User: A tyrosine sits on a beta strand of my target, a DksA C4-type domain-containing protein from Methylophaga, and my nanobody lies against it.

The target sequence is: MKKSLESQIYLQCPLIFRNKNAGLHVNLMQFGFDCGEGWFEILENLFLNIEAYSRQLLEQGRSIDKLPSAAQVKEKWGTLCVYIDNTDEHIETLIQAAGGRSCVTCEICGNPGKIIIESYYRVRCGICRNL

The starting nanobody is: EVQLQASGGGLVQAGGSLRLSCAASGSISRGYVVAWYRQSPGKERELVAKSYAGVNLYADSVKGRFTISNDAAKNTVDLQMNSLKPEDTAVYYCNAVRTGGTSREDYDEDVWGQGTQVTVSS

Predicted complex (target, then binder):
């Protein structure tokens, strides 16, 4: 995804992205969001919710190194995949909801879309399927 | 690691029905995208149906005829195929992809079941 869009999310979510520069043997966030810009709002909503939750955990005494930490964000087989270290059932529920929305959201423009089967699998609206 | 086994294929007349099952060795009800694909000789593998987070998606060619469903008691994801046509003849595969958890356990790992042959005669 465009680095300017990724940076908007990173600035809003300092707790969950605190390790994004920690190197490839720690996580894969150096690659950014390996998906189309049409999913930006899905990802922004997801990470704002996880960040707010992480702030509550911190206020309740959770140590910083045990807070949720983003490990990888990518598209796979037309589905948004989000991997979080120190995850839990609440976070996984949020991830599942975002993944469900990605299945019906055009990856290019963010409008309602359908999965398209050509040489690879992708979610596109009727206009973007020909790009 | 989750392992998958597809079953329920066979020979059926056009207009008939079959139910395919994808049995999993571990829970696949949450945190997994489960999908049915099919492949005819000389063609690329194509998506038939996909289920994730309460969202069920279908290829246009099967919409209204096929239904994907979860059977938590049997730990299976089933594909009910009604109003079968000769063009539905293919080897059917099930697939699971983990969409959450930690990346250390889920690196680029696809789980595929063994295929099951569906043959629809006219």
């Amino acid at each position: 995804m465009k680095k300017s869009l990724e940076s908007q999310i990173y600035l809003q979510c300092p707790l969950i992205f605190r390790n994004k520069n920690a190197g490839l043997h720690v996580n894969l966030m150096q690659f950014g969001f390996d998906c189309g810009e049409g999913w930006f709002e899905i990802l922004e909503n997801l990470f704002l919710n996880i960040e707010a939750y992480s702030r509550q955990l911190l206020e309740q005494g959770r140590s910083i190194d045990k807070l949720p930490s983003a490990a990888q964000v990518k598209e796979k087989w037309g589905t948004l995949c989000v991997y979080i270290d120190n995850t839990d059932e609440h976070i996984e529920t949020l991830i599942q909801a975002a993944g469900g929305r990605s299945c019906v959201t055009c990856e290019i423009c963010g409008n309602p879309g359908k999965i398209i089967i050509e040489s690879y699998y992708r979610v596109r609206c009727g206009i973007c399927r020909n790009l | 690691e989750v392992q998958l086994q597809a079953s329920g294929g066979g020979l059926v007349q056009a207009g008939g029905s079959l139910r395919l099952s994808c049995a999993a060795s571990g829970s696949i009800s949450r945190g997994y995208v489960v999908a049915w694909y099919r492949q005819s000789p000389g063609k690329e593998r194509e998506l038939v149906a996909k289920s994730y987070a309460g969202v069920n998606l279908y290829a246009d060619s099967v919409k209204g005829r096929f239904t994907i469903s979860n059977d938590a008691a049997k730990n299976t994801v089933d594909l009910q195929m009604n109003s079968l046509k000769p063009e539905d003849t293919a080897v059917y595969y099930c697939n699971a992809v983990r969409t959450g958890g930690t990346s250390r356990e889920d690196y680029d790992e696809d789980v595929w079941g063994q295929g099951t042959q569906v043959t629809v005669s006219s």

Model: That is the target's Y83, on a strand that pairs with the binder's CDR3, while CDR2 meets a neighboring helix. Numbering is sequential along each chain. Every structure and binding effect here is computed rather than measured.

User: How does the candidate with T102F and D110Q stack up against the starting baseline?

Model: Behind it, by prediction. Originally, CDR3's T102 hydrogen-bonds to the target's D85, and D110 forms a salt bridge with the target's K76. The replacements remove a hydroxyl and a charge, but with no reliable pose, neither can be singled out.

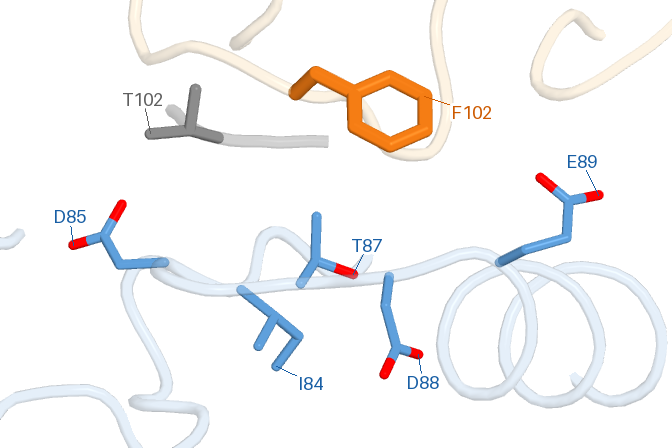
T102F overlaid on the earlier pose near target D85, with the old side chain gray, the new orange and target residues blue. In every panel, a dashed line is a polar contact in that particular model; the text follows the consensus of the predictions, so the two can differ.

User: Is R30V likely to make the binder stickier?

Model: No, predicted binding is about unchanged, so the baseline stays. CDR1's arginine pairs with the target's E89 and hydrogen-bonds to its T93, whereas valine only grazes its Q96. That salt bridge seems dispensable.

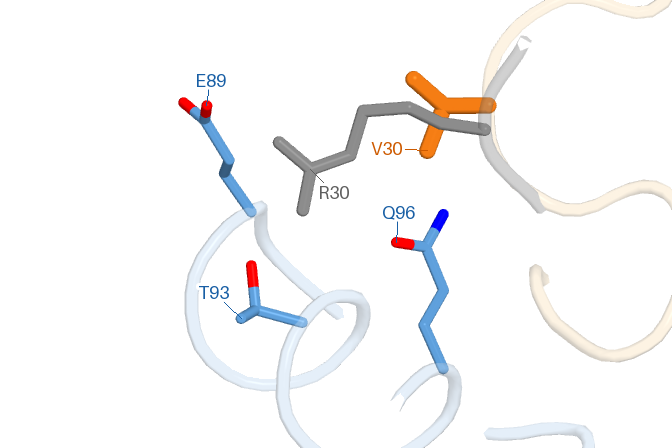
R30V near target E89, T93 and Q96.

User: A colleague and I are debating whether K50P binds more poorly than the baseline. Does it?

Model: Yes, it is predicted to. CDR2's lysine hydrogen-bonds to the target's T79 and the backbone of W77 and G78. Proline cannot donate those bonds and may distort its own strand, though no dependable pose emerges.

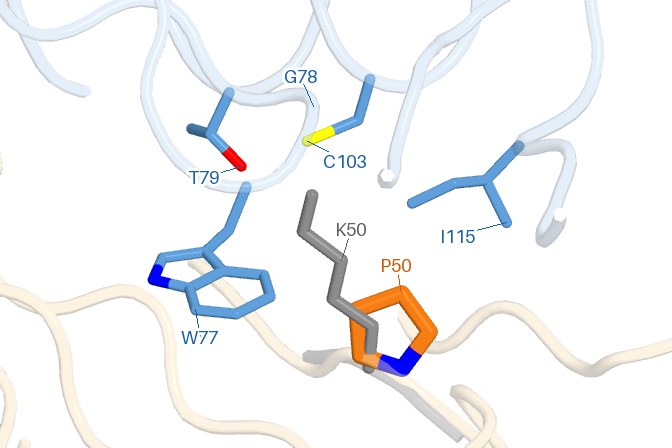
K50P overlaid on the earlier pose near target W77, G78 and T79.

User: Comment on whether S103G favors or disfavors binding.

Model: It favors predicted binding and becomes the baseline. This CDR3 serine has no steady contact, while glycine makes a backbone hydrogen bond to the target's D85. Its flexibility probably lets the loop settle closer.

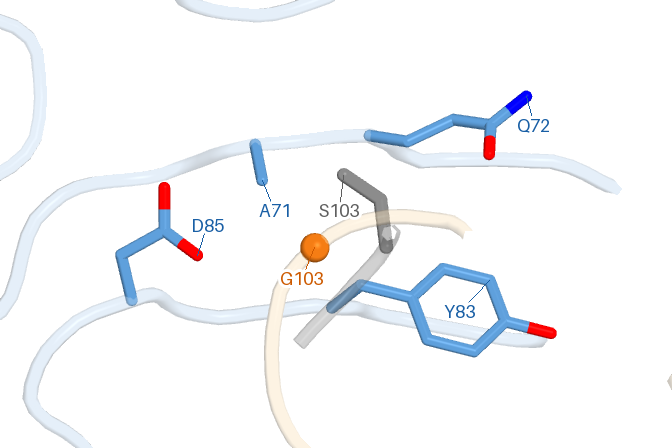
S103G near target Y83 and D85.

User: Where does A53G stand against that baseline?

Model: Far ahead in predicted binding, and it is carried forward. CDR2's alanine rests on the target's Q96, whereas glycine hydrogen-bonds to it through the backbone. The binder's Y52 also gains a bond to the target's L80 backbone, suggesting that losing the methyl lets CDR2 sit deeper.

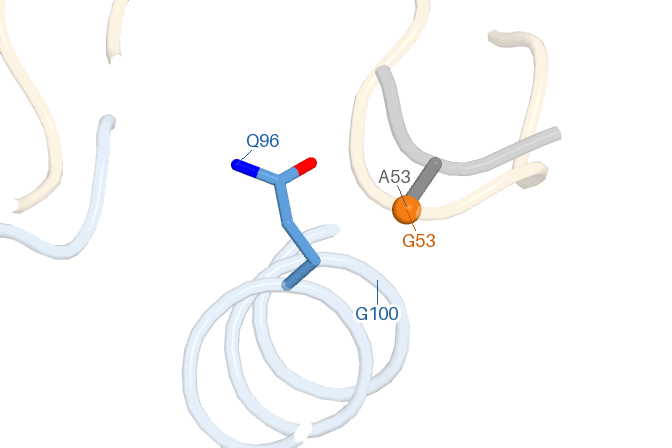
A53G near target Q96 and G100.

User: Are L57I and T102E together likely to make it stickier?

Model: Yes, likely stickier by prediction, and both join the baseline. CDR2's position 57 shifts its hydrophobic contact from the target's I116 to I115. Like threonine, E102 lies against the target's D85, but it adds hydrogen bonds to the backbone of N86 and T87, perhaps offsetting the like charges. Neither replacement can take sole credit.

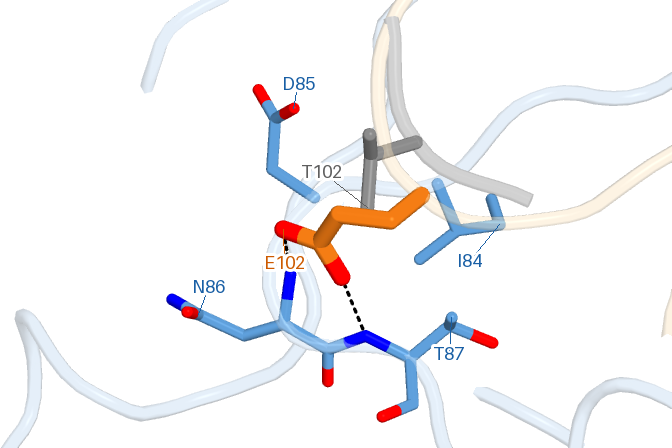
T102E near target D85, N86 and T87.

User: We also disagree about V55Y with R98F. Is it weaker than the baseline?

Model: Yes, far weaker in the prediction, and the baseline stands. In CDR2, tyrosine extends valine's contact with the target's G100 to R101 and V104. In CDR3, phenylalanine loses arginine's packing on the target's Y83 and its backbone bond to K76. Either replacement could be responsible.

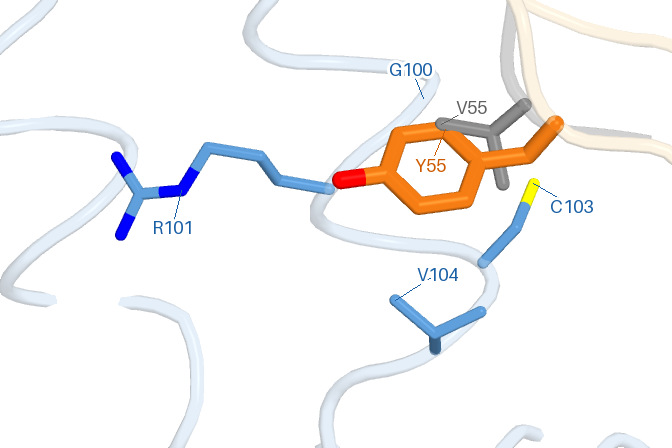
V55Y near target G100, R101 and V104.

User: Does the binder replacement G100R favor binding or disfavor it?

Model: It strongly disfavors predicted binding. This CDR3 glycine hardly meets the target, while arginine reaches the target's I95 and Q96 and forms a salt bridge with E92. However, the binder's R98 and T99 each lose a contact, so the bulk may displace the loop.

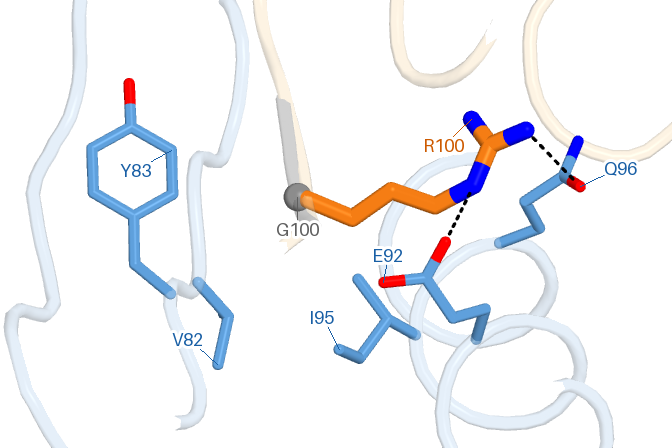
Binder G100R near target E92, I95 and Q96.

User: How does G103K compare with the baseline?

Model: It is predicted to fall behind. In the baseline, the binder's G103 pairs backbone to backbone with the target's I84. Lysine trades that for contacts with the target's Q72 and Y83, and brings its positive charge near K74, probably a poor exchange.

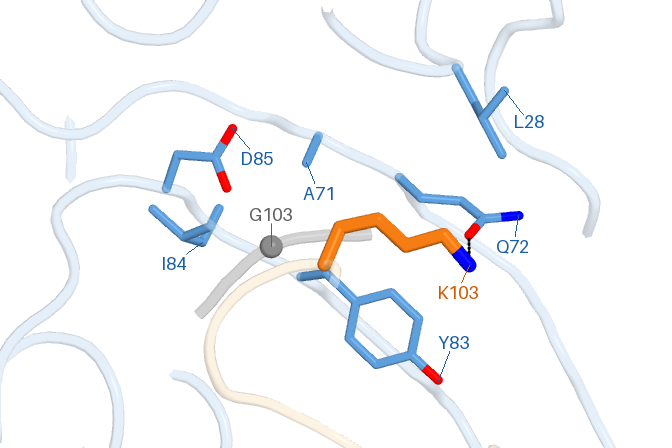
G103K near target Q72, Y83 and I84.

User: Would G53F with G101E make the binder stickier?

Model: No, predicted binding is much weaker, with no trustworthy pose. Both glycines bond through their backbones, G53 to the target's Q96, and CDR3's G101 to its I84 and E92. Crowding or repulsion from E92 is plausible, but the two effects cannot be separated.

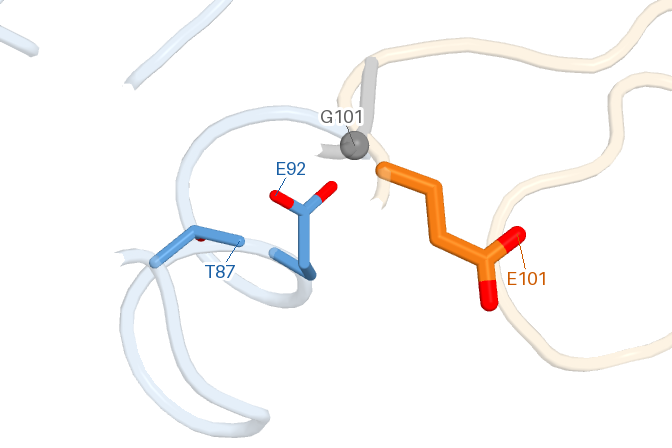
G101E near target T87 and E92.

User: My colleague asks whether G103P binds more poorly than the baseline. What is your opinion?

Model: It is predicted to bind far more poorly. Proline touches the target's A71, Y83 and D85, but glycine's pairing with I84 disappears. Proline's rigid ring and missing amide hydrogen probably suit this strand edge badly.

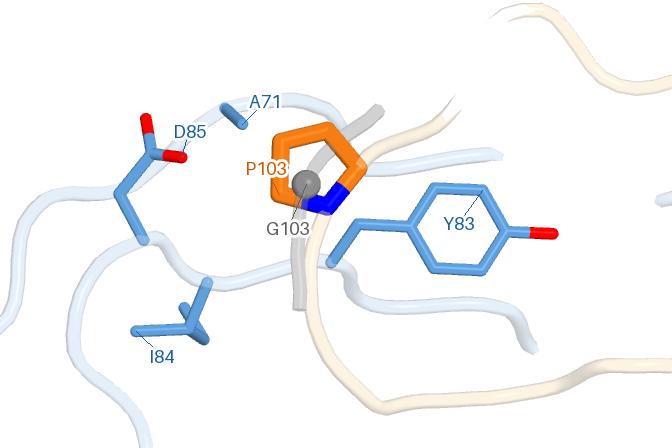
G103P near target A71, Y83, I84 and D85.

User: Comment on what V55I does for binding.

Model: It neither helps nor hurts appreciably in the prediction, so valine stays. Both side chains rest on the target's G100, and the extra carbon finds no new partner.

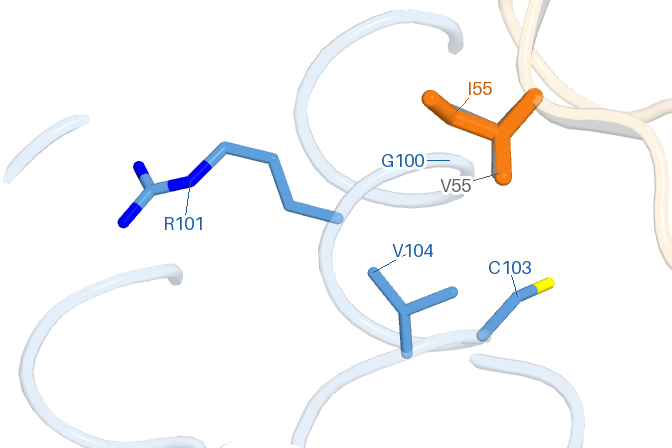
V55I near target G100 and V104.

User: How does Y52F with G100Y stack up?

Model: Far behind the baseline in predicted binding. F52 keeps most of tyrosine's packing but loses the bond to the target's L80 backbone. The binder's Y100 reaches the target's E92, I95 and Q96, while its G53, R98 and G101 lose backbone bonds. That echoes G100R, although the missing hydroxyl may also matter.

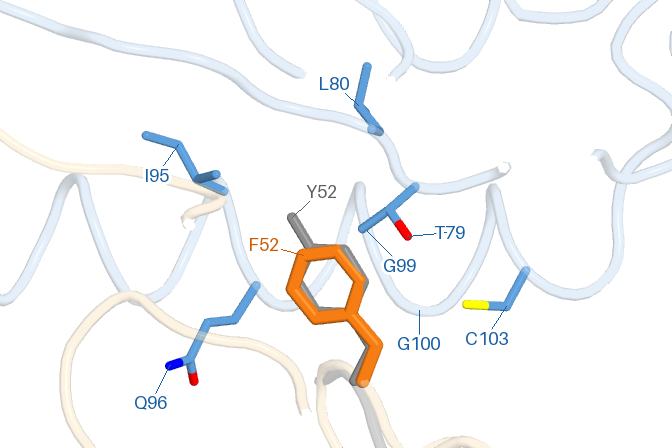
Y52F near target T79, L80 and Q96.

User: Is T99W likely to add stickiness?

Model: No, predicted binding drops sharply. Tryptophan keeps this CDR3 threonine's contacts with the target's C81 and V82 and adds I95 and Q96. Yet the binder's G53, R98 and G103 lose backbone bonds, as though the ring wedges both loops away.

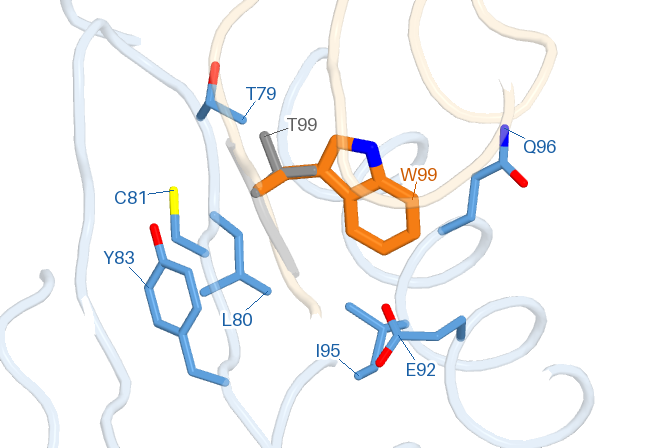
T99W near target C81, I95 and Q96.

User: Settle another debate: is G53I weaker than the baseline?

Model: Yes, much weaker by prediction. Isoleucine packs against the target's Q96 in place of glycine's hydrogen bond, and the binder's Y52 loses its bond to the target's L80. As with alanine, a side chain here seems to hold CDR2 off the helix.

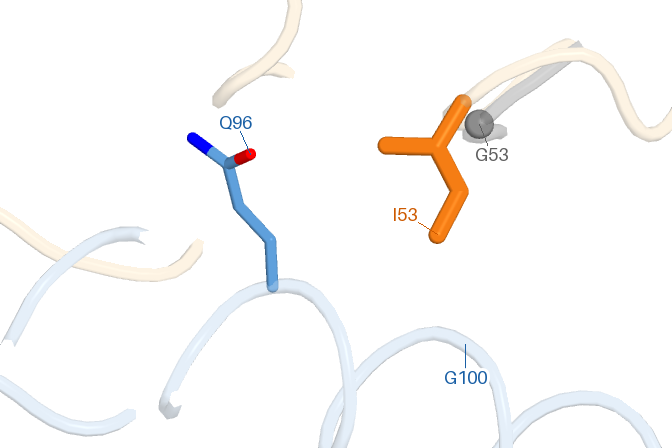
G53I near target Q96 and G100, with the old binder overlaid on the new pose.

User: Do G53L and G103R together favor or disfavor binding?

Model: They heavily disfavor it in the model. L53 touches the target's Q96 and R103 reaches its L28 and Q72, but both glycines' backbone bonds vanish. Either could account for the drop, given the single replacements at these positions.

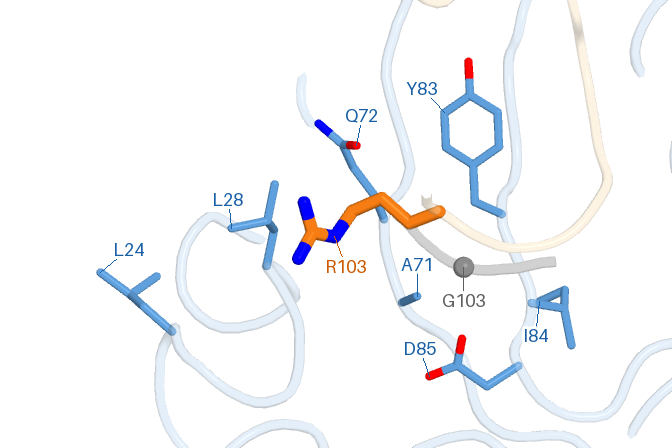
G103R near target L28, Q72 and I84.

User: Where does D108S land against the baseline?

Model: Behind it in predicted binding. Neither the baseline's aspartate nor serine holds a steady target contact at this CDR3 position, so direct contacts do not explain the result. The binder's R98 and G103 lose bonds to the target's K76 and I84, which may reflect a change in loop shape.

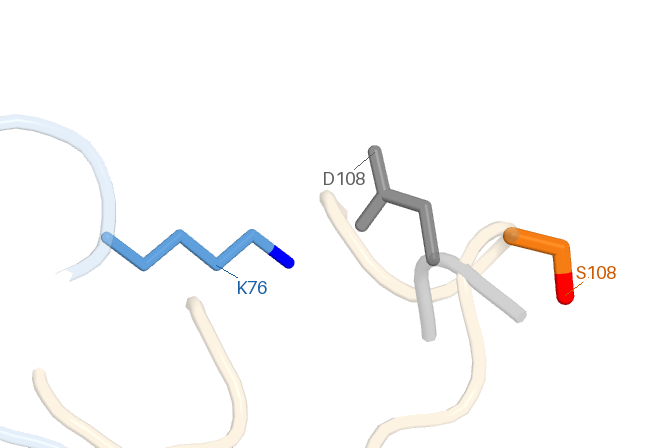
D108S near target K76.

User: Which design comes out best, and what does this target want?

Model: The best carries A53G, L57I, T102E and S103G. It is predicted to bind far better than the start, with a confidently modelled interface.

Its sequence is: EVQLQASGGGLVQAGGSLRLSCAASGSISRGYVVAWYRQSPGKERELVAKSYGGVNIYADSVKGRFTISNDAAKNTVDLQMNSLKPEDTAVYYCNAVRTGGEGREDYDEDVWGQGTQVTVSS

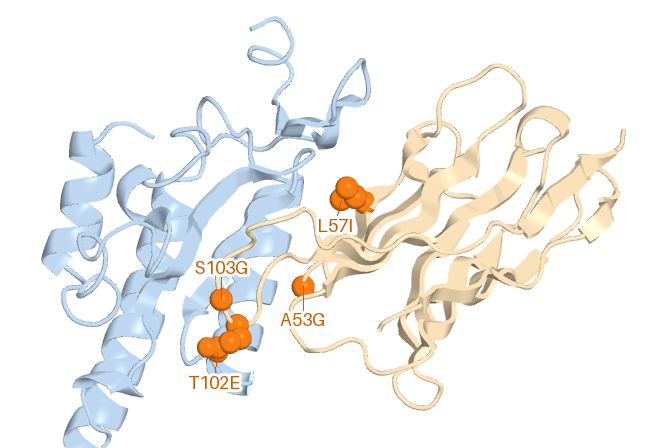
The final complex, with the target pale blue, the binder pale orange and the changed side chains as orange spheres.

The predictions favor close backbone contact. In CDR3, the binder's T99, G101 and G103 pair with the target's V82 and I84, and glycine at 100 and 103 apparently leaves room for that fit. The binder's R98 and E105 lie against the target's Y83, E102 bonds to the neighboring loop, and the acidic E105 and D110 meet the target's K74 and K76 patch.

In CDR2, the predictions favor glycine at 53 against the target's Q96, with the binder's Y52 bonding to the target's L80 and K50 to its T79. Valine or isoleucine serves at 55. The binder's L47 and I57 cover the target's I115, while framework Y37 packs on the target's Y121 and D60 pairs with its K114.

They disfavor proline at binder positions 50 and 103, bulk at 53, 99, 100 and 103, and serine in place of D108. Larger side chains often touch more of the target yet lower predicted binding, probably because they cost backbone hydrogen bonds.